User: The target is DddL, a putative dimethylsulfoniopropionate lyase from Cereibacter sphaeroides: MHSLSERVEQLRLNDCPDWLYLLHEFDALYRQGSDGGSRPIRTHRKRVRDSLALIVEANPAVNDRPPEVKPVTAHLGRALDLGERGAVQGMSRALARVAGRLTWEYGYEKVPKALARKYAYCEILGPRGPICAERLILGFVLFAPSTTYPQHSHKDIEESYISVAGAWSENDAAVHAPGSLILNRPGLEHRITTGDLSPCLLAYAWTGSEERLNQPGMKLSSPRKARIEKGI

The starting antibody Fv is: VH: EVQLVQSGAEVKKPGESLKISCKASGYSFTEHMINWVRQMPGKGLEWMGRIYPDDSITNYAGKFKDQVTISADKSISTAYLQWSSLKASDTAMYYCAKLWDSHSHFDSWGQGTLVTVSS VL: DIQMTQSPSSLSASVGDRVTITCRASQHIFYYLNWYQQKPGKAPKLLIYDADELDKGVPSRFSGSGSGTDFTFTISSLQPEDIATYYCQQYDNRPWTFGQGTKVEIK

The predicted pose of the binder on its target:
Amino acid sequence: MHSLSERVEQLRLNDCPDWLYLLHEFDALYRQGSDGGSRPIRTHRKRVRDSLALIVEANPAVNDRPPEVKPVTAHLGRALDLGERGAVQGMSRALARVAGRLTWEYGYEKVPKALARKYAYCEILGPRGPICAERLILGFVLFAPSTTYPQHSHKDIEESYISVAGAWSENDAAVHAPGSLILNRPGLEHRITTGDLSPCLLAYAWTGSEERLNQPGMKLSSPRKARIEKGI
Amino acid sequence: EVQLVQSGAEVKKPGESLKISCKASGYSFTEHMINWVRQMPGKGLEWMGRIYPDDSITNYAGKFKDQVTISADKSISTAYLQWSSLKASDTAMYYCAKLWDSHSHFDSWGQGTLVTVSS
Amino acid sequence: DIQMTQSPSSLSASVGDRVTITCRASQHIFYYLNWYQQKPGKAPKLLIYDADELDKGVPSRFSGSGSGTDFTFTISSLQPEDIATYYCQQYDNRPWTFGQGTKVEIK
């Protein structure tokens, strides 16, 4: 007995050329500069690329998510235009092809109202992304100009940011140009501050086991603590 | 250089309590988890559990949960493994080990603490 | 719990021989596998992490390969100082688990 359910096939990554193209640009982004940098950075880059290769090879499920915007997404077009003129133009072009399908969201249950106007993230690949994966999370964070984003981390997760467009600094240190990678290791405070003239678009990656990435939990810092300290 | 120096060998009787230590140096103690690994005589390695020293969050392998307590004192960069009531089956070598990062591999090991429990 | 099965349990080989140890995981663990060496009376020492990455200072005669469920550790030319027990260990899901070990001896 053939059921009607056989005619509703699960959409898979190989059926989605625009998602495949975006993931190819993630691989290229993490391959760039792979011979340089510190040993932790080189190891992290290799882990992201190896995890991505294994995931792509498995032809994972792709689940449509309703598109969603946030106030900051008014800056996305300008961020993509800036990225296309820079060192990582392939990524900007790939993201532009799927821009209308992105689900922008906040990572915390309680986000300070001031911060809610200035940032959002979208997951591309991961437990909650359109491209299903359990051991890698890839996505983007978009910041308005003049944004200070409070530090957060998770002890079981290795996290990186790579600038796609715009200028930003970490912990009031030197300004990072597009293409630079910052590794967020446990125990280090990481505050992000964006420049005054342009929005900032960061690609991010989280590596870890299924257990950790399904329950990432931001237990070490919160917007509420940063809000209290800053008088928000 | 990274060093994990464990407390000396212990000879105990069943029912006694014991707390062994692992003192860390050469790195930022609160940035790396400390793990405990058991090796019974003539046997292989068994992961017992770990602690995040900065907030004292612990994880245990199921067979060791409620059998031992893992703790840390970050003011002296020291982790502990503790039994409230030893059994003869607790006779083993116990190693502490440091993760290179938050989750992946043990890049430094203590010299081991031999615990012998016999009547 | 993820079982790690090493093969063989022991072996003897001559200096200069190629030695191969296999490790099979009971489920897919990506590349989340490490290899340790333990010499008699000593603590374990990391040789290889993430299936194929040599730790700093580890001689190039040691190598690892594999992903998913099947992993291989190789000593390309056995030396006298390589007498030890070798353990694979997975870090994909807790509890972390080790293989039972492979004892390597020189003939």

What does the site look like?

Reply: All structures and binding changes here are computed, not measured. H: and L: mark the antibody's heavy and light chains, each numbered sequentially; target residues have no prefix.

The light chain meets a helical surface bearing Arg39, Lys46 and Arg47, along with loop residue Arg135, and offers acidic partners to each. The heavy chain covers the Lys155–Asp156 loop, while its CDR-H3 also reaches Arg47.

User: What does H:Glu31Trp do?

Reply: Computed binding goes down, so the start remains the parent sequence. This CDR-H1 glutamate only grazes Pro186 and Leu188, whereas tryptophan rests against Gly187 and Glu189. Contacts also shift elsewhere, with H:Ser102 moving its hydrogen bond from the backbone of Lys155 to that of Asp156, but none clearly explains the loss.

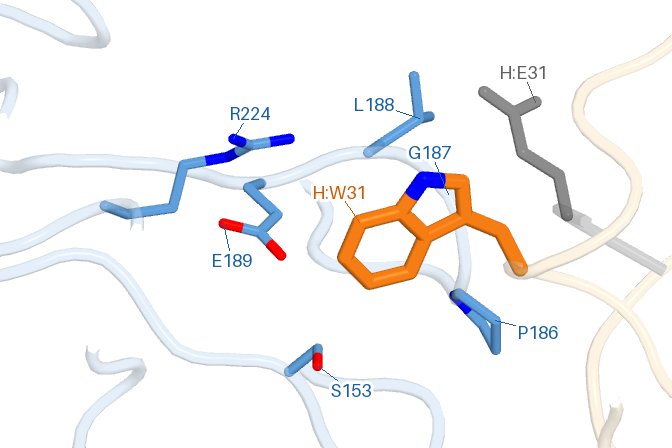
H:Glu31Trp near Pro186, Gly187, Leu188 and Glu189, with the old side chain gray, the new one orange and target residues blue. Dashes in these pictures mark polar contacts in a single prediction; the text counts only contacts that most of the models share.

User: And L:His28Glu?

Reply: Predicted affinity falls sharply, and the edit is dropped. The histidine, in CDR-L1, hydrogen-bonds to Arg135 through its own backbone. With glutamate, the antibody cannot be placed reliably, leaving the cause unclear.

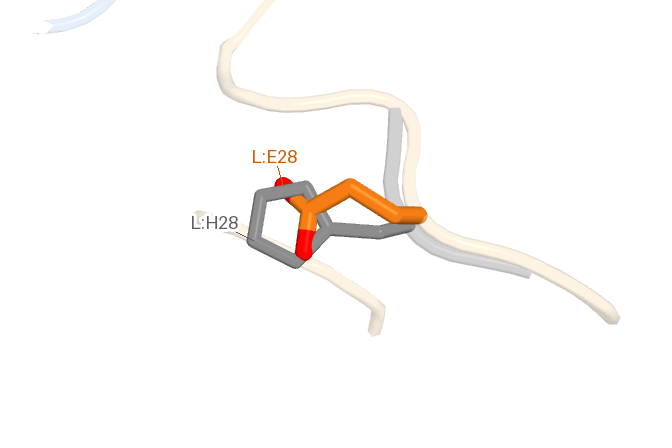
L:His28Glu, with the old binder laid onto the new pose and no target residue near enough to draw.

User: What about L:His28Asp?

Reply: This variant comes out ahead in the prediction and becomes the parent sequence. The backbone bond to Arg135 persists, and L:Tyr31 gains contact with Leu54. A negative charge may suit the nearby arginine, but glutamate's result suggests that the shorter side chain matters too.

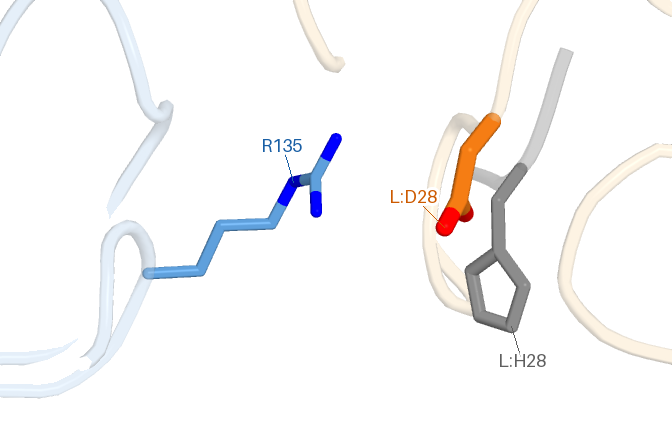
L:His28Asp beside Arg135.

User: How does L:Tyr31Phe fare?

Reply: It scores far below the parent sequence, so tyrosine stays. This CDR-L1 residue lies against Arg47, Asp50, Ser51 and Leu54, hydrogen-bonding to Ser51 and the Arg47 backbone. Phenylalanine lacks only the hydroxyl yet yields no dependable pose, suggesting that those bonds anchor the ring on the helix.

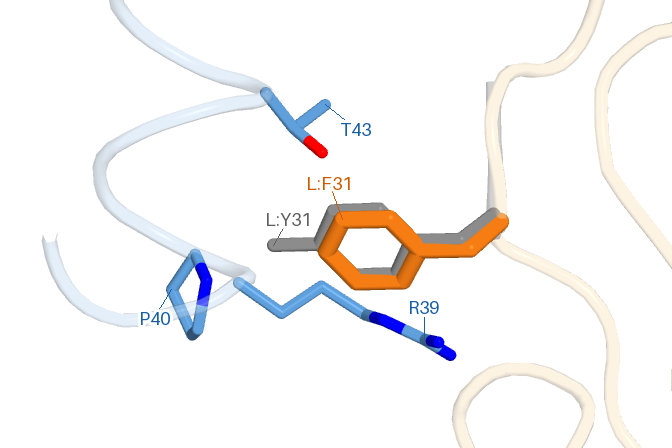
L:Tyr31Phe with Arg39, Pro40 and Thr43, the old binder overlaid on the new pose.

User: What happens with H:His103Tyr?

Reply: Computed binding goes up, and the edit is carried forward. Histidine at this CDR-H3 position sits against Asp156 and Glu158. Tyrosine keeps those contacts, reaches Gly208 and hydrogen-bonds to Arg47. Its longer reach probably outweighs the loss of a hydrogen bond from H:Tyr52 to the Pro186 backbone and of the contact between L:Tyr31 and Leu54.

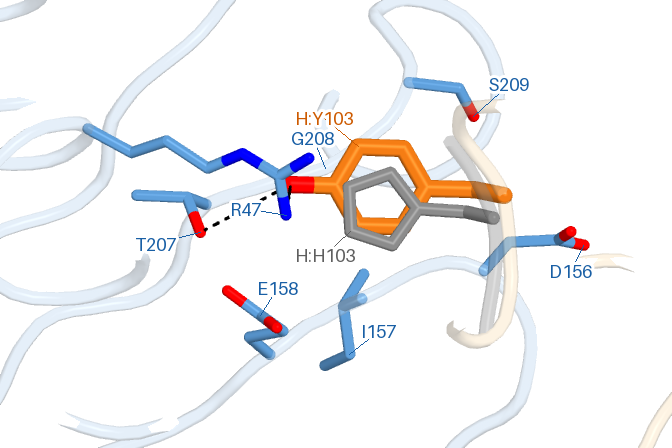
H:His103Tyr among Arg47, Asp156, Glu158 and Gly208.

User: And H:Arg50His?

Reply: It is predicted to be very harmful and is set aside. The CDR-H2 arginine forms a salt bridge with Asp156. Histidine, shorter and mostly neutral, probably cannot replace it, though the variant's pose is too uncertain to show this.

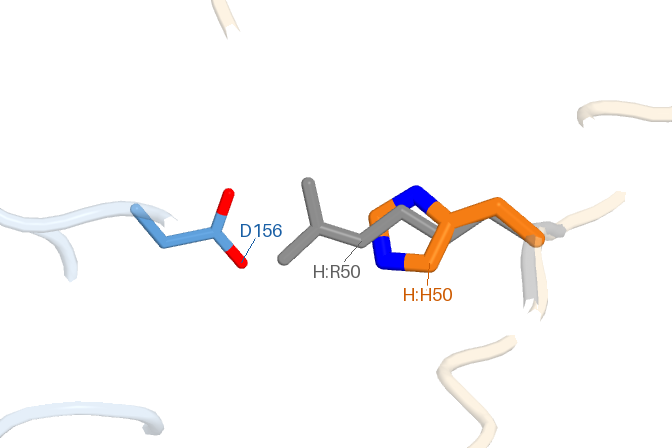
H:Arg50His near Asp156, with the old binder superimposed on the new pose.

User: What does H:Met33Tyr do?

Reply: Predicted affinity falls steeply, so the parent sequence stands. Methionine in CDR-H1 leans on Lys155. A rigid ring may fit differently from that flexible chain, but there is no trustworthy pose to explain the result.

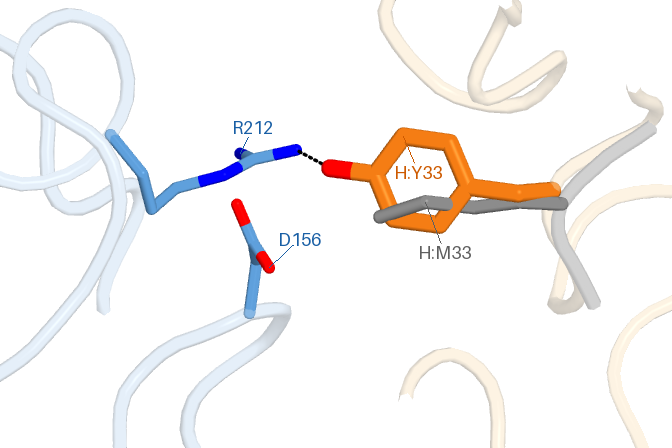
H:Met33Tyr with Asp156 and Arg212, the old binder overlaid on the new pose.

User: And H:Met33Asp?

Reply: It comes out behind in the prediction and is not kept. Packing against Lys155 gives way to a negative charge beside Asp156, and H:Arg50 loses its salt bridge to that residue. H:Tyr103 also loses contact with Glu158, and L:Ser67 with Leu54. Repulsion between the aspartates plausibly unsettles the interface.

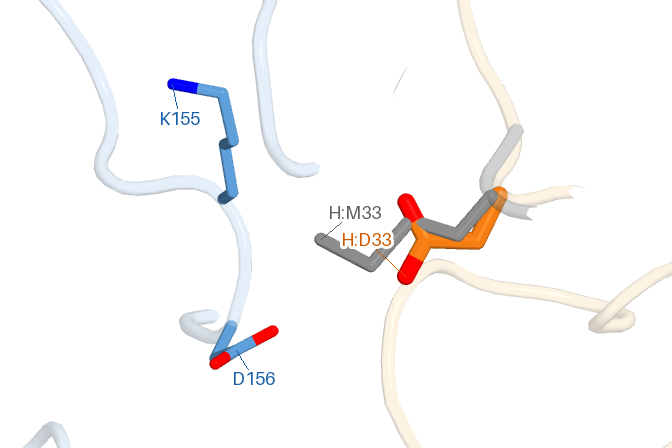
H:Met33Asp beside Lys155 and Asp156.

User: How does L:Tyr31Phe fare with H:Tyr103 now present?

Reply: Computed binding again goes down sharply, and tyrosine is retained. The hydroxyl that bonds to Ser51 and the Arg47 backbone is gone, and the pose is once more unreliable. The heavy-chain edit apparently cannot compensate.

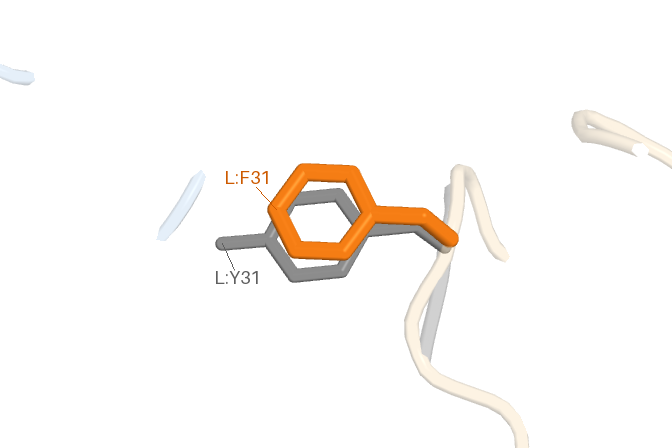
L:Tyr31Phe, with the old binder laid onto the new pose and no target residue within drawing distance.

User: What about H:Met33Trp?

Reply: It scores slightly above the parent sequence and replaces it. Tryptophan preserves methionine's packing against Lys155 and adds hydrogen bonds to Asp156 and the Lys155 backbone. Given tyrosine's result, the benefit probably depends on the indole's shape and the placement of its NH, rather than on having any aromatic ring.

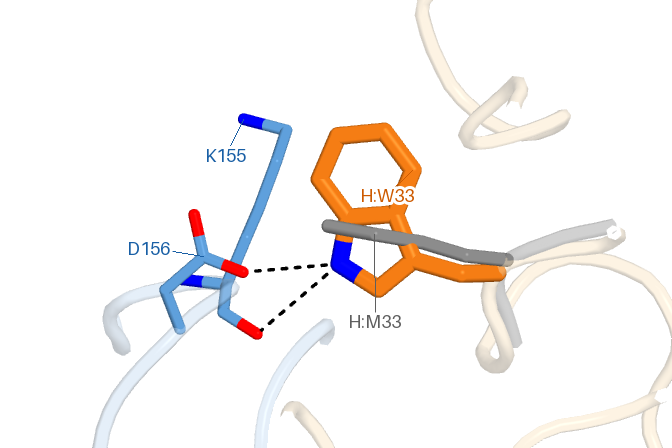
H:Met33Trp beside Lys155 and Asp156.

User: What happens with H:Glu31Met/H:His32Thr/H:Asp55Trp/L:Lys56Gln?

Reply: The combination is predicted to be very harmful, and none of it is kept. In the parent sequence, H:Glu31 brushes Pro186 and Leu188, H:His32 has no stable target contact, and L:Lys56 in CDR-L2 just reaches Arg39. H:Asp55 in CDR-H2 forms a salt bridge with Lys155. Replacing that charge with a bulky ring is a plausible cause, but the pose is uncertain and no edit is isolated.

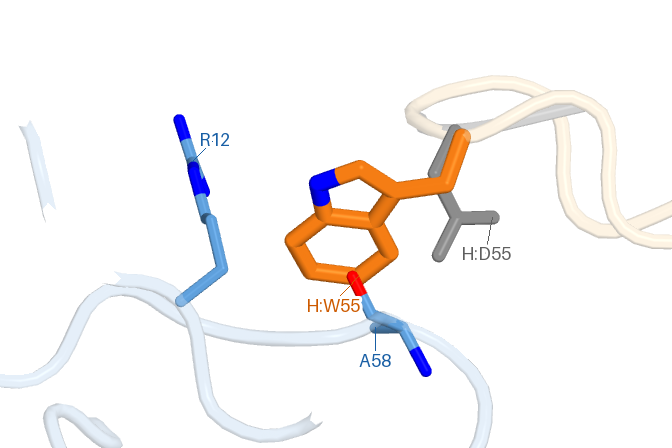
H:Asp55Trp with Arg12 and Ala58, the old binder superimposed on the new pose.

User: And H:Glu31Ser/H:His32Tyr/H:Ile57Asp/L:Lys56Thr?

Reply: Predicted affinity rises slightly, making this the parent sequence. Where glutamate makes only glancing contact, the small H:Ser31 settles against Pro186 and hydrogen-bonds to the Gly187 backbone. H:Tyr32 now skims Arg185. In CDR-H2, H:Asp57 turns isoleucine's marginal contact with Lys155 into packing and a salt bridge. L:Thr56 hydrogen-bonds to Arg39, replacing a positive charge near that arginine. Each change looks chemically suitable, but the credit belongs to the set.

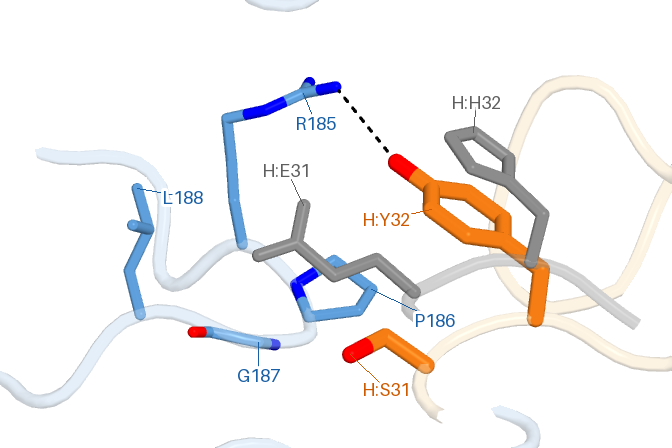
H:Glu31Ser/H:His32Tyr alongside Arg185, Pro186, Gly187 and Leu188.

User: What does L:Tyr32Leu do?

Reply: Computed binding is about level, so the parent sequence stays. This CDR-L1 tyrosine rests on Arg135 and Gly208 and hydrogen-bonds to their backbones, while leucine hardly reaches Arg135. Some heavy-chain packing is lost as well. New CDR-L3 contacts may compensate: L:Asp92 packs against Arg135 and forms a backbone hydrogen bond with Glu210, which L:Asn93 also touches.

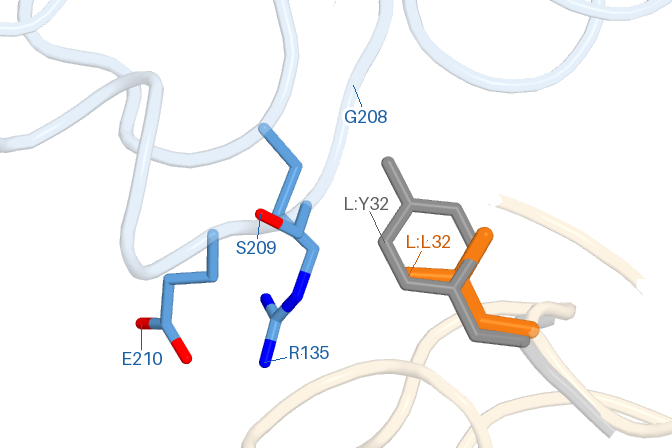
L:Tyr32Leu with Arg135, Gly208, Ser209 and Glu210.

User: And L:Asp55Trp?

Reply: It is predicted to be harmless, with no clear gain, and is not carried forward. This CDR-L2 position trades a salt bridge with Arg39 for packing against it, which is reasonable because arginine can lie along an aromatic ring. Elsewhere, H:Ser102 gains hydrogen bonds to Glu158 and L:Tyr31 regains contact with Leu54, perhaps helping to offset the lost bridge.

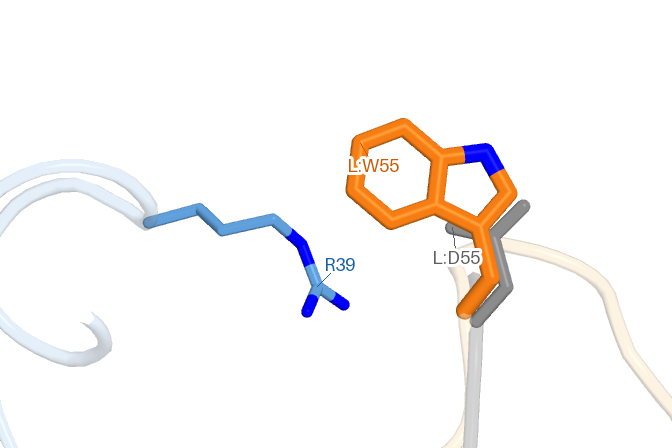
L:Asp55Trp beside Arg39.

User: Which variant is best overall?

Reply: The one carrying H:Glu31Ser/H:His32Tyr/H:Met33Trp/H:Ile57Asp/H:His103Tyr/L:His28Asp/L:Lys56Thr scores far above the start, with a confidently predicted interface.

Its sequence is: VH: EVQLVQSGAEVKKPGESLKISCKASGYSFTSYWINWVRQMPGKGLEWMGRIYPDDSDTNYAGKFKDQVTISADKSISTAYLQWSSLKASDTAMYYCAKLWDSYSHFDSWGQGTLVTVSS VL: DIQMTQSPSSLSASVGDRVTITCRASQDIFYYLNWYQQKPGKAPKLLIYDADELDTGVPSRFSGSGSGTDFTFTISSLQPEDIATYYCQQYDNRPWTFGQGTKVEIK

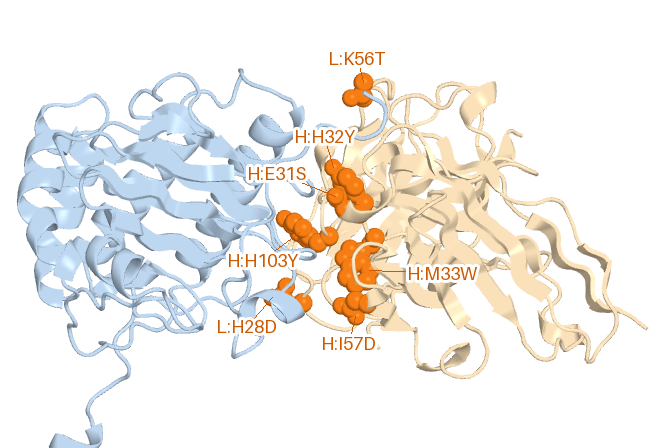
The whole complex, with the target pale blue, the binder pale orange and side chains that differ from the start as orange spheres.

User: What does this target want from a binder?

Reply: At the Lys155–Asp156 loop, the predictions favor complementary charges: H:Asp55 and H:Asp57 for the lysine, and H:Arg50 for the aspartate. They also favor rings that both pack and hydrogen-bond there, namely H:Trp33 and H:Tyr103, the latter bonding to Thr207 in the best design. Near Pro186, small, polar H:Ser31 is favored as part of a set, while tryptophan is disfavored.

On the helical surface, they favor L:Tyr31 with its hydroxyl intact. H:Trp100 and L:Phe30 supply packing, H:Asp101 and L:Asp50 pair with Arg47, and L:Asp52 and L:Glu53 pair with Lys46, though no variant tests these. Near Arg135, aspartate is preferred at L:28. Leucine at L:32 and tryptophan at L:55 are tolerated.

The predictions argue against glutamate at L:28, phenylalanine at L:31, histidine at H:50, and tyrosine or aspartate at H:33. Matching the target's charge appears useful, but so does getting side-chain length and hydrogen-bond placement to fit.